The target is a SAM-dependent methyltransferase from the Nitrospinae/Tectomicrobia group, and the sequence shown may be one domain of it.

Target sequence: MPLITYAEAVARIAGEERGAGWLAHCEREGIFQLPTAEWADAIAGTIAPIGAERPLEVGAGSGVFGRALIERGVSIRLTDPAGAGDVEPLGVAEALERHRPDLVLSCWLPIDLGAEKIIFAHPGVRWYLAVVQTGPRFTGSEALWADHGWRSRRIEAADRWSVSRSDFLSGVDRGEHVHHGAAFVFERTNYHN

Starting binder, a minibinder of 63 residues: MKYTVNEKLAIFADYGDYSVLKGADKATLEELLKHAKEMVKHARENRKKMWKNLVKEIKKELE

Folding the sequences together gives this model.
């Protein structure tokens, strides 16, 4: 099923749901990040030039985001403990051990899971793309924001198309879209040491 | 930094702790209560208990 466009998503939310209403909708539907077509294009366009051999999504949920990347030419394995549909039923540690990825992708991992620490510690992982929230409070565990020594950059090309459960808190009452979702690429700098 | 009522609700949805109630005045607590009750109505079944507990904690602060 094709993803909603960014413009369609914003228009629907602004017309029907605002502030607490949008949060209630997300609670009903289990939405953290609402993938838009443009957002998925930007993420796929970031991954493709990296040339990773074994990309892996952990915490893939039902696989909506990961399948959108596959449709865009990213040959990525999808894992989540729940194992819904074609998503492989593995937790983060088990997925890393079994598949030995060089690129890991995660979208809104639970804060208390400790998954980011495991990802940064795994010797084979060279790139970690994390989608998180930067407001009203940061998500991602302490390990994501620590001085782990990896080079990081924000994927601004994707962030402009982002729609998350937290986006419509401050600006929605006045029609303004505030992007709280953010995508980061972390690159291991001392891979061969 | 002060959080709006909507931001407090989102923080609670993400973290599940009652820090969002600390220092809140009566008007803020009453507005939070209104929205927390709506969350009880709309949340998925596995999330309803969390929101019901927030309703209880807000009512205790208002007593």
């Amino acid at each position: 099923m094709p993803l909603i466009t960014y413009a369609e998503a914003v228009a629907r939310i602004a017309g029907e749901e605002r502030g607490a209403g949008w949060l209630a909708h997300c609670e009903r539907e289990g939405i953290f990040q609402l993938p838009t077509a443009e957002w998925a294009d930007a993420i796929a366009g970031t991954i493709a030039p990296i040339g990773a051999e074994r990309p892996l999504e952990v915490g893939a949920g039902s696989g909506v985001f990961g399948r959108a990347l596959i449709e865009r030419g990213v040959s990525i394995r999808l894992t989540d403990p729940a194992g819904a549909g074609d998503v492989e039923p593995l937790g983060v540690a088990e997925a890393l051990e079994r598949h030995r990825p060089d690129l890991v992708l995660s979208c809104w991992l639970p804060i208390d899971l400790g998954a980011e620490k495991i990802i940064f510690a795994h010797p084979g992982v060279r790139w970690y793309l994390a989608v998180v929230q930067t407001g009203p409070r940061f998500t991602g565990s302490e390990a994501l924001w620590a001085d782990h020594g990896w080079r990081s950059r924000r994927i601004e090309a994707a962030d402009r198309w982002s729609v998350s459960r937290s986006d419509f808190l401050s600006g929605v009452d006045r029609g303004e879209h505030v992007h709280h979702g953010a995508a980061f690429v972390f690159e291991r700098t001392n891979y061969h040491n | 930094m002060k959080y709006t009522v909507n931001e407090k609700l989102a923080i609670f949805a993400d973290y599940g702790d009652y820090s969002v109630l600390k220092g809140a005045d009566k008007a803020t607590l009453e507005e939070l209560l209104k929205h927390a009750k709506e969350m009880v109505k709309h949340a998925r079944e596995n999330r309803k208990k969390m929101w019901k507990n927030l309703v209880k904690e807000i009512k205790k602060e208002l007593e």

Every structure and every effect on binding described here is computed by a prediction model: presumably a reasonable guess, but not a measurement.

## Step 1: N6M/R47H

The first step makes two substitutions in the binder, N6M on helix 1 and R47H in the loop before helix 3. Predicted affinity falls sharply, and the starting design remains the baseline. In that baseline, N6 only grazes the target's G19, A20 and L169, while R47 forms a salt bridge with the target's E27, despite sitting near another positive charge, the target's R165. With M6 and H47 in place, the model no longer settles on a confident placement of the binder, so there are no new contacts to read. A likely factor is charge: histidine is mostly neutral at ordinary pH and answers E27 less well than arginine. The two changes came together, though, so M6 may share the blame.

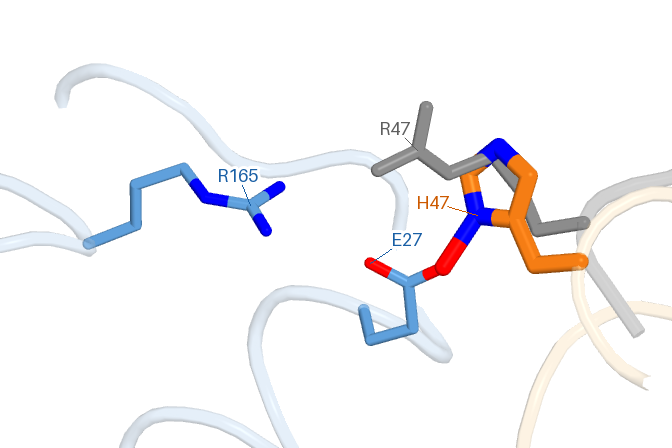
Close-up of R47H, with the old side chain in gray, the new one in orange and the target's E27 and R165 in blue. In every panel, a dashed line is a polar contact in that particular model; some don't hold up in repeat predictions, and the text doesn't count them.

## Step 2: Y3K/Y15R

Next come two tyrosines: Y3K in the loop ahead of helix 1, and Y15R on helix 1. This pair lowers predicted affinity, a plain drop, and the baseline stays put. Before the change, the binder's Y3 rests against the target's P136. Y15 does more: it packs against the target's I111 and R137, and its side chain hydrogen-bonds to the backbone of F138. Afterwards the binding pose is uncertain, and none of these contacts can be counted on. One plausible reason is that both replacements swap an aromatic ring for a positive charge, and at position 15 that charge would arrive close to the target's own R137. Which of the two matters more, this step cannot say.

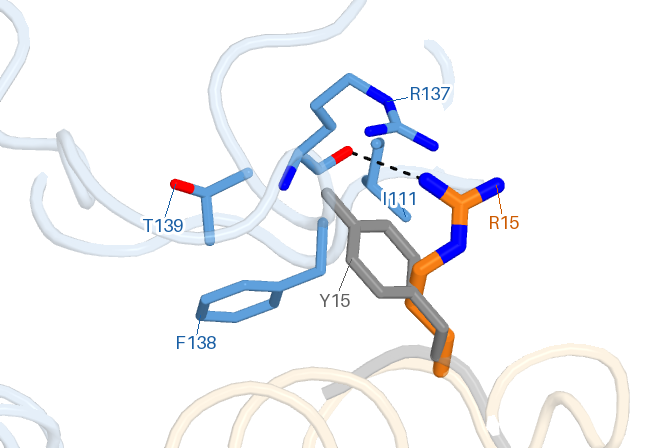
Close-up of Y15R, with the target's I111, R137, F138 and T139.

## Step 3: D17T/S19H

Now the loop after helix 1, with D17T and S19H. There is a steep fall in predicted affinity, and the baseline is unchanged. Both original residues make only light contact with the target's R137, so on contacts alone we might expect a mild effect. Instead, the model loses confidence in how the variant docks. D17 does carry a negative charge beside a positive arginine, and threonine gives that up, which may be part of the story. The contribution of H19 remains unseparated.

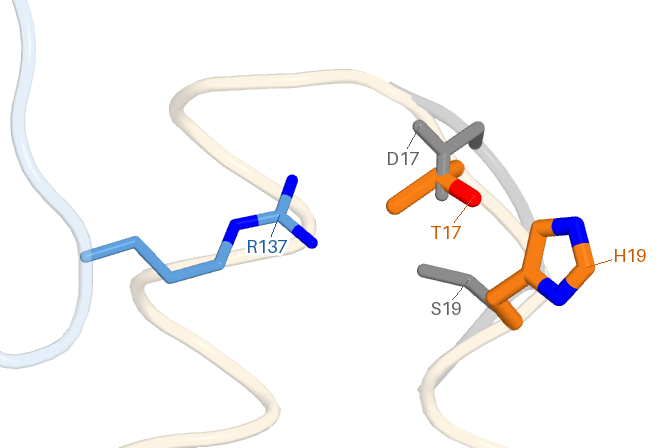
Close-up of D17T and S19H, laid onto the earlier design's pose, with the target's R137.

## Step 4: N6D/D14N

Two substitutions on helix 1 this time: N6D, at a position we have already visited, and D14N. Predicted affinity rises, and the design carrying D6 and N14 becomes the new baseline. Where N6 merely grazed its neighbors, D6 packs against the target's F168. Where D14 hydrogen-bonded to the target's Q133 alone, N14 reaches both Q133 and S166. Asparagine is polar without being charged, which probably suits these two uncharged polar partners.

Other contacts shift as well. The binder's L9 now packs on the target's L23, Y15 adds a hydrogen bond to the backbone of T139, and H42 gains one to R28. With so much moving at once, the gain belongs to the pair, not to either substitution alone.

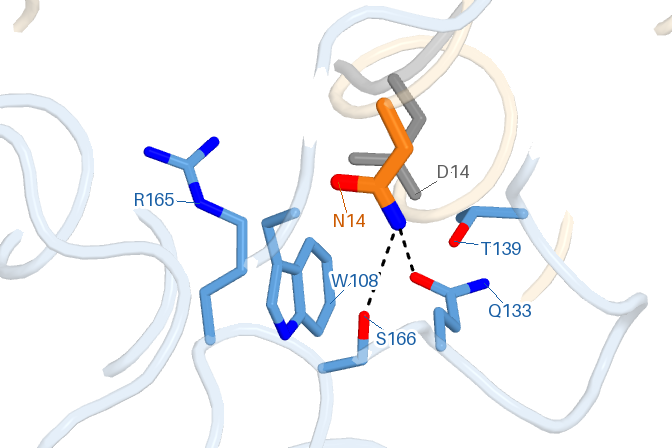
Close-up of D14N, with the target's W108, Q133, T139, R165 and S166.

## Step 5: D17S/R44I

From the new baseline, we return to D17 with D17S and add R44I, in the loop after helix 2. Predicted affinity drops a long way, so neither substitution is kept. In this baseline, D17 forms a salt bridge with the target's R137. R44 is busier: its backbone pairs with the backbone of the target's E27, its side chain hydrogen-bonds to the backbone of R28 and E29, and it packs along R28, E29 and G30. The variant has no reliably predicted pose. Serine and isoleucine both lack the charge they replace, and isoleucine cannot hydrogen-bond through its side chain at all, so lost polar contacts are a reasonable suspicion.

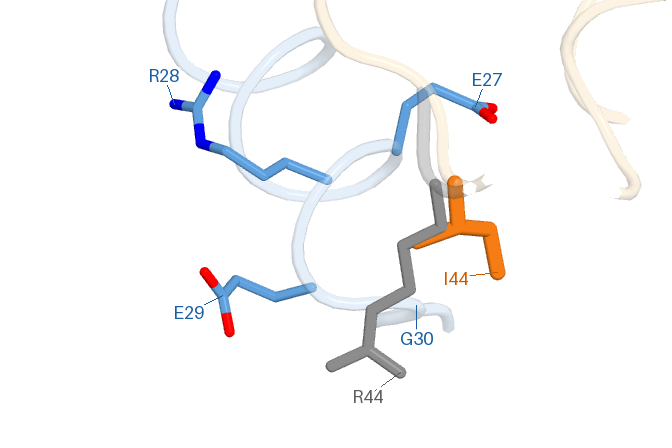
Close-up of R44I, with the target's E27, R28, E29 and G30.

## Step 6: A13E/Y15W

Back to helix 1, for A13E and Y15W. The outcome is a large fall in predicted affinity, and the baseline holds. A13 is a small residue packed against the target's L23. Y15 packs on I111, R137 and T139 of the target, and its side chain hydrogen-bonds to the backbone of R137, F138 and T139. Once E13 and W15 replace them, the model cannot place the binder with confidence. Both newcomers are larger than the residues they displace, so crowding may be involved. Tryptophan does keep an aromatic ring at position 15, which suggests that a ring alone may not be enough there, though A13E clouds that reading.

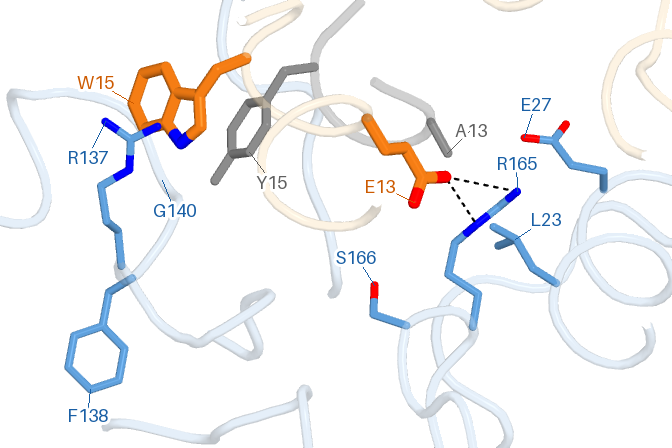
Close-up of Y15W and A13E, with the target's L23, E27, R137, F138, G140, R165 and S166.

## Step 7: E7I/K34F

This step pairs E7I on helix 1 with K34F on helix 2. Predicted affinity is much reduced, and the baseline carries on as before. E7 packs against the target's P136 and L169, while K34 sits near the target's R18, positive facing positive. On paper, both substitutions look sensible: isoleucine offers a greasy side chain to greasy neighbors, and phenylalanine removes a like-charge clash. Yet the confident pose disappears. The contacts do not explain this result, and it is a useful warning against judging a substitution by its nearest neighbors alone.

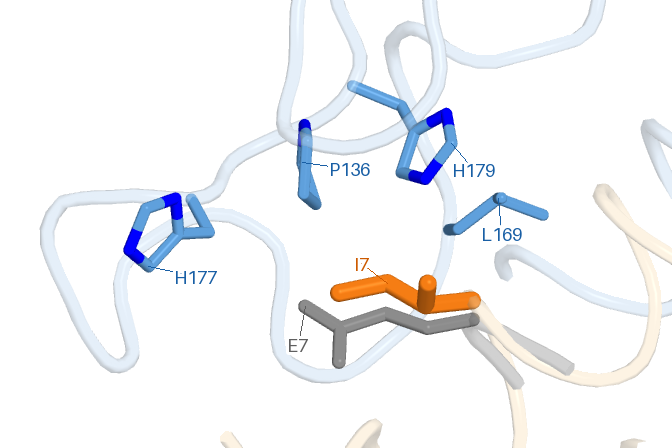
Close-up of E7I, with the target's P136, L169, H177 and H179.

## Step 8: Y3F/A43F

Y3 comes up again, now as Y3F, together with A43F in the loop after helix 2. Down goes predicted affinity, by a wide margin, and the baseline is retained. Y3 packs on the target's P136, something a phenylalanine ring could in principle also do. A43 is small and just brushes the target's E27. With both phenylalanines present, the predicted placement becomes unreliable. The bulk added at position 43 is one possible cause, but the loss of tyrosine's hydroxyl at position 3 cannot be excluded.

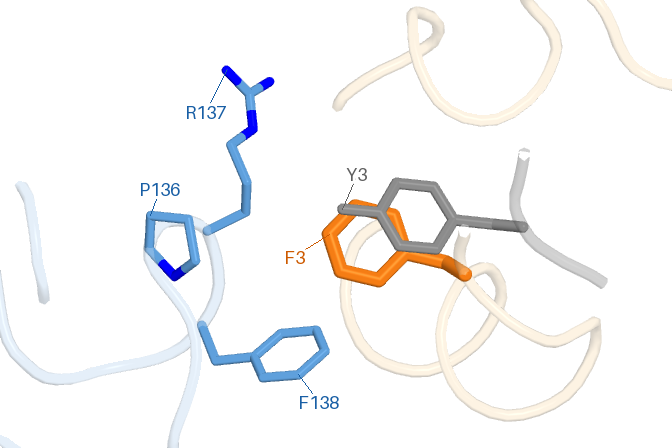
Close-up of Y3F, with the target's P136, R137 and F138.

## Step 9: D6Q/R47N

Two familiar positions return together, as D6Q on helix 1 and R47N in the loop before helix 3. The baseline survives again, because predicted affinity falls heavily. Its D6 packs on the target's F168, and its R47 both packs on E27 and holds a salt bridge with it, still with the target's R165 close by. The variant gives no trustworthy pose. Asparagine, like the histidine tried earlier, lacks arginine's full positive charge, so a weakened link to E27 is again the natural suspect. Q6 changed at the same time and may also contribute.

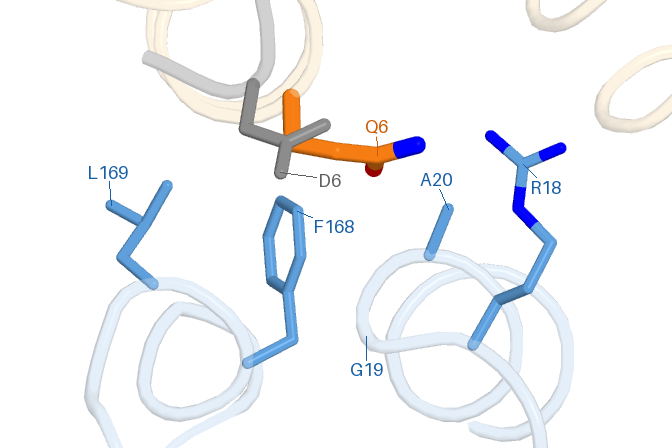
Close-up of D6Q, laid onto the earlier design's pose, with the target's R18, G19, A20, F168 and L169.

## Step 10: A13I/N14Q

Two neighbors on helix 1 change here, A13I and N14Q. Predicted affinity suffers a large loss, and the baseline stays. A13 packs on the target's L23, and N14 hydrogen-bonds to Q133 and S166. The replacements look conservative, since isoleucine is nonpolar like alanine and glutamine carries the same amide group as asparagine. What differs is size: both are larger, and that may be what this stretch fails to accommodate. The variant has no confident pose to confirm it.

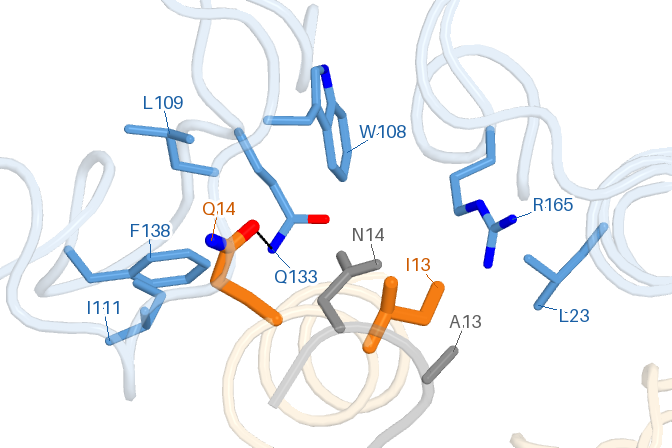
Close-up of N14Q and A13I, with the target's L23, W108, L109, I111, Q133, F138 and R165.

## Step 11: H42N/E63Q

We move to helix 2 for H42N, joined by E63Q at the binder's last residue. Predicted affinity improves, and this design takes over as the baseline. H42 packs on the target's A24 and hydrogen-bonds to R28. N42 keeps both of those interactions and also packs against R28. Asparagine is smaller yet still polar, which may let it fit closely here. The change in contacts is modest, however, and does not fully account for the gain. Position 63 has no steady contact with the target before or after, so any part it plays is not visible at the interface.

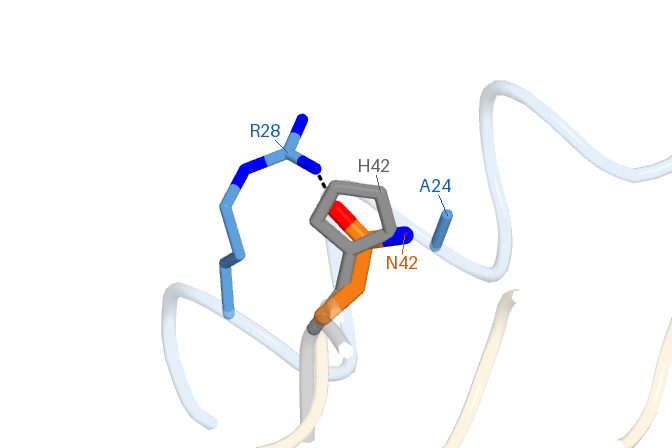
Close-up of H42N, with the target's A24 and R28.

## Step 12: A10I/R44P

A10I on helix 1 is combined with R44P, in the loop after helix 2. Predicted affinity falls far below the baseline, which is kept. This time there are new contacts to inspect. A10 packs on the target's F168; I10 leaves it and leans on L23, P136, R165 and S166 instead. At position 44, the backbone pairing with E27 goes, as do the side chain's hydrogen bonds to the backbone of R28 and E29, and P44 only skims E27. The binder's E7 also loses its packing on L169. Proline has no polar side chain to stand in for arginine's, a probable part of the loss. I10 gains neighbors, yet the design as a whole does worse: more contacts are not automatically better ones.

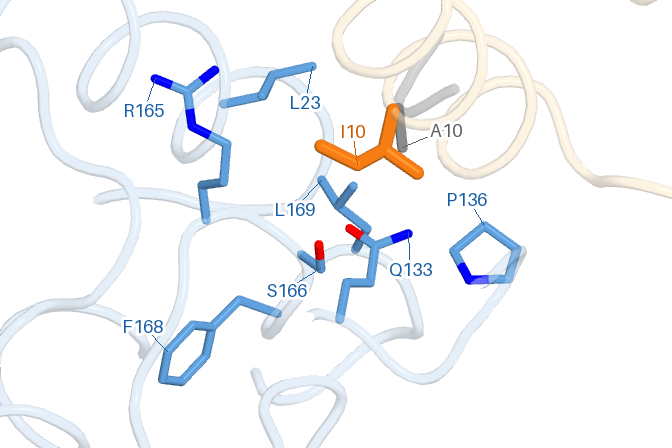
Close-up of A10I, with the target's L23, Q133, P136, R165, S166, F168 and L169.

## Step 13: D6L/L54F

Position 6 is up once more, with D6L on helix 1, alongside L54F on helix 3. Predicted affinity rises strongly, and L6 and F54 enter the baseline. The listed contact at position 6 is the same before and after: D6 packs on the target's F168, and so does L6. The character of the contact differs, since a nonpolar leucine is a more natural partner for phenylalanine's ring than a charged aspartate. That is a fair inference, not proof. Position 54 has no steady contact with the target in either version, so F54 could help only in some way the interface does not show.

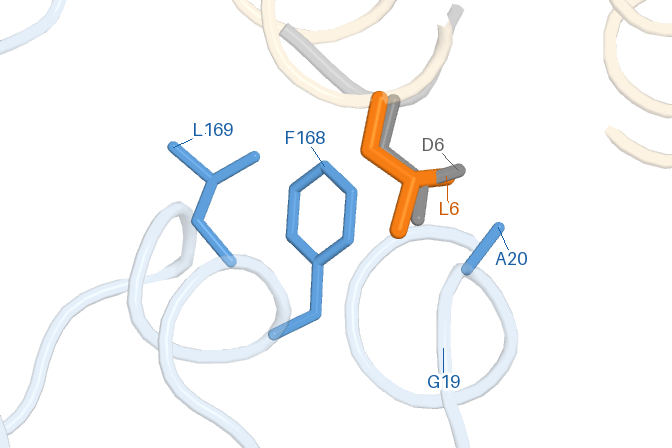
Close-up of D6L, with the target's G19, A20, F168 and L169.

## Step 14: L9F/Y15Q

On helix 1 again, we try L9F and Y15Q. The result is a severe drop in predicted affinity, and the baseline does not move. L9 packs on the target's L23. Y15 packs on I111, R137 and F138, and its side chain hydrogen-bonds to the backbone of F138. In the variant, the predicted pose is no longer dependable. Glutamine can still hydrogen-bond but has no aromatic ring, so lost packing at position 15 is a plausible contributor. F9, larger than leucine, may be another.

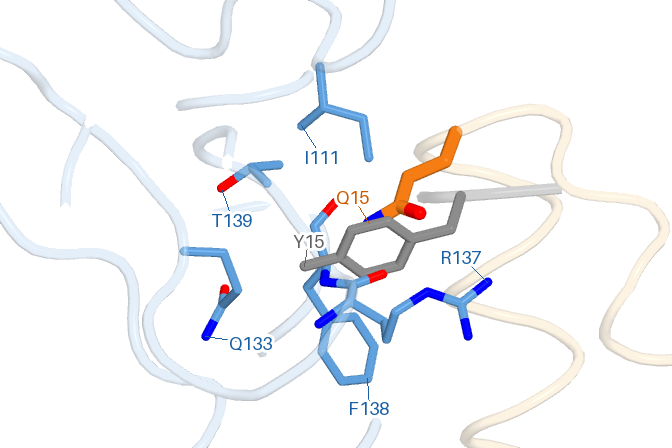
Close-up of Y15Q, with the target's I111, Q133, R137, F138 and T139.

## Step 15: N42E/W51R

This step puts N42E on helix 2 together with W51R on helix 3. Predicted affinity falls by a large amount, and the baseline stands. N42 packs on the target's A24, hydrogen-bonds to R28 through its side chain, and pairs with R28 backbone to backbone. W51 packs on E27 and hydrogen-bonds to it. By charge alone, both substitutions seem attractive, with E42 facing R28 and R51 facing E27. The model nevertheless finds no confident pose, and the contacts do not tell us why.

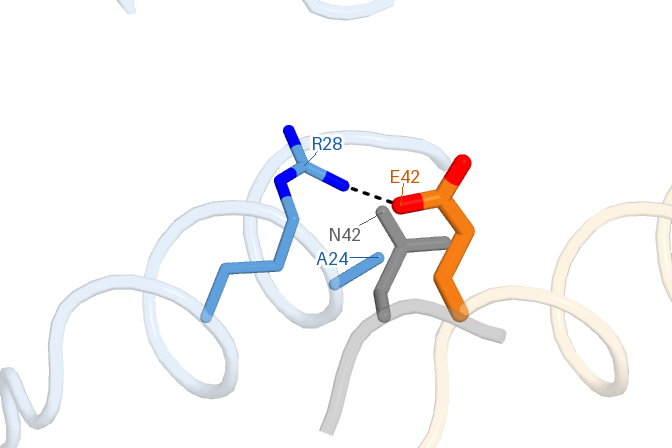
Close-up of N42E, with the target's A24 and R28.

## The design we end with

The best design overall is the baseline set at step 13. It differs from the start by N6L, D14N, H42N, L54F and E63Q, and its predicted affinity is far higher than the starting design's.

Final binder: MKYTVLEKLAIFANYGDYSVLKGADKATLEELLKHAKEMVKNARENRKKMWKNFVKEIKKELQ

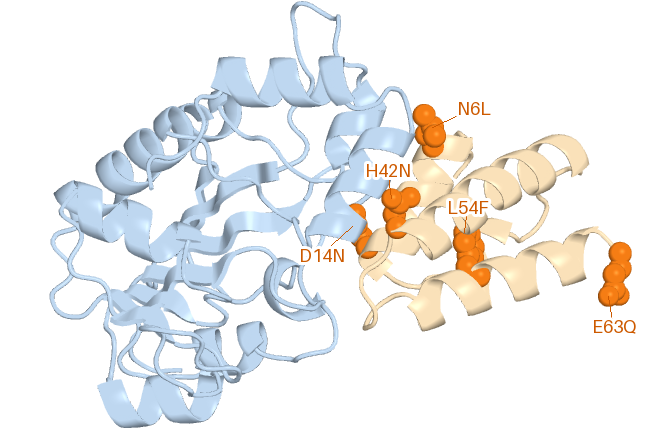
The whole final complex, with the target in pale blue, the binder in pale orange and the side chains that differ from the start as orange spheres.

## What this target wants from a binder

The predictions favor a helix 1 that is nonpolar where it meets nonpolar surface. Leucine at position 6 suits the target's F168, although it arrived together with F54. L9 and A13 pack on L23, and A10 on F168. Small looks preferable at 13, where both glutamate and isoleucine accompany large losses, and isoleucine at 10 does no better, though each had a partner.

Position 14 wants a short, uncharged polar side chain for Q133 and S166. Asparagine came in with a gain, while the longer glutamine failed alongside A13I. Position 15 wants tyrosine, which both packs and hydrogen-bonds; arginine, tryptophan and glutamine all coincide with losses, never tested alone.

Around the target's acidic E27, the predictions favor keeping arginine at 44 and 47 and tryptophan at 51. Every replacement tried there accompanies a large fall. Aspartate at 17 fits the positive R137, and asparagine at 42 serves A24 and R28 better than histidine, as far as a paired substitution can show.

What to avoid, then, is removing charge opposite E27 or R137, adding bulk at tight helix 1 positions, and trusting simple complementarity too far. E7I, N42E and W51R all look reasonable on paper, and each sits in a design predicted to bind much more weakly.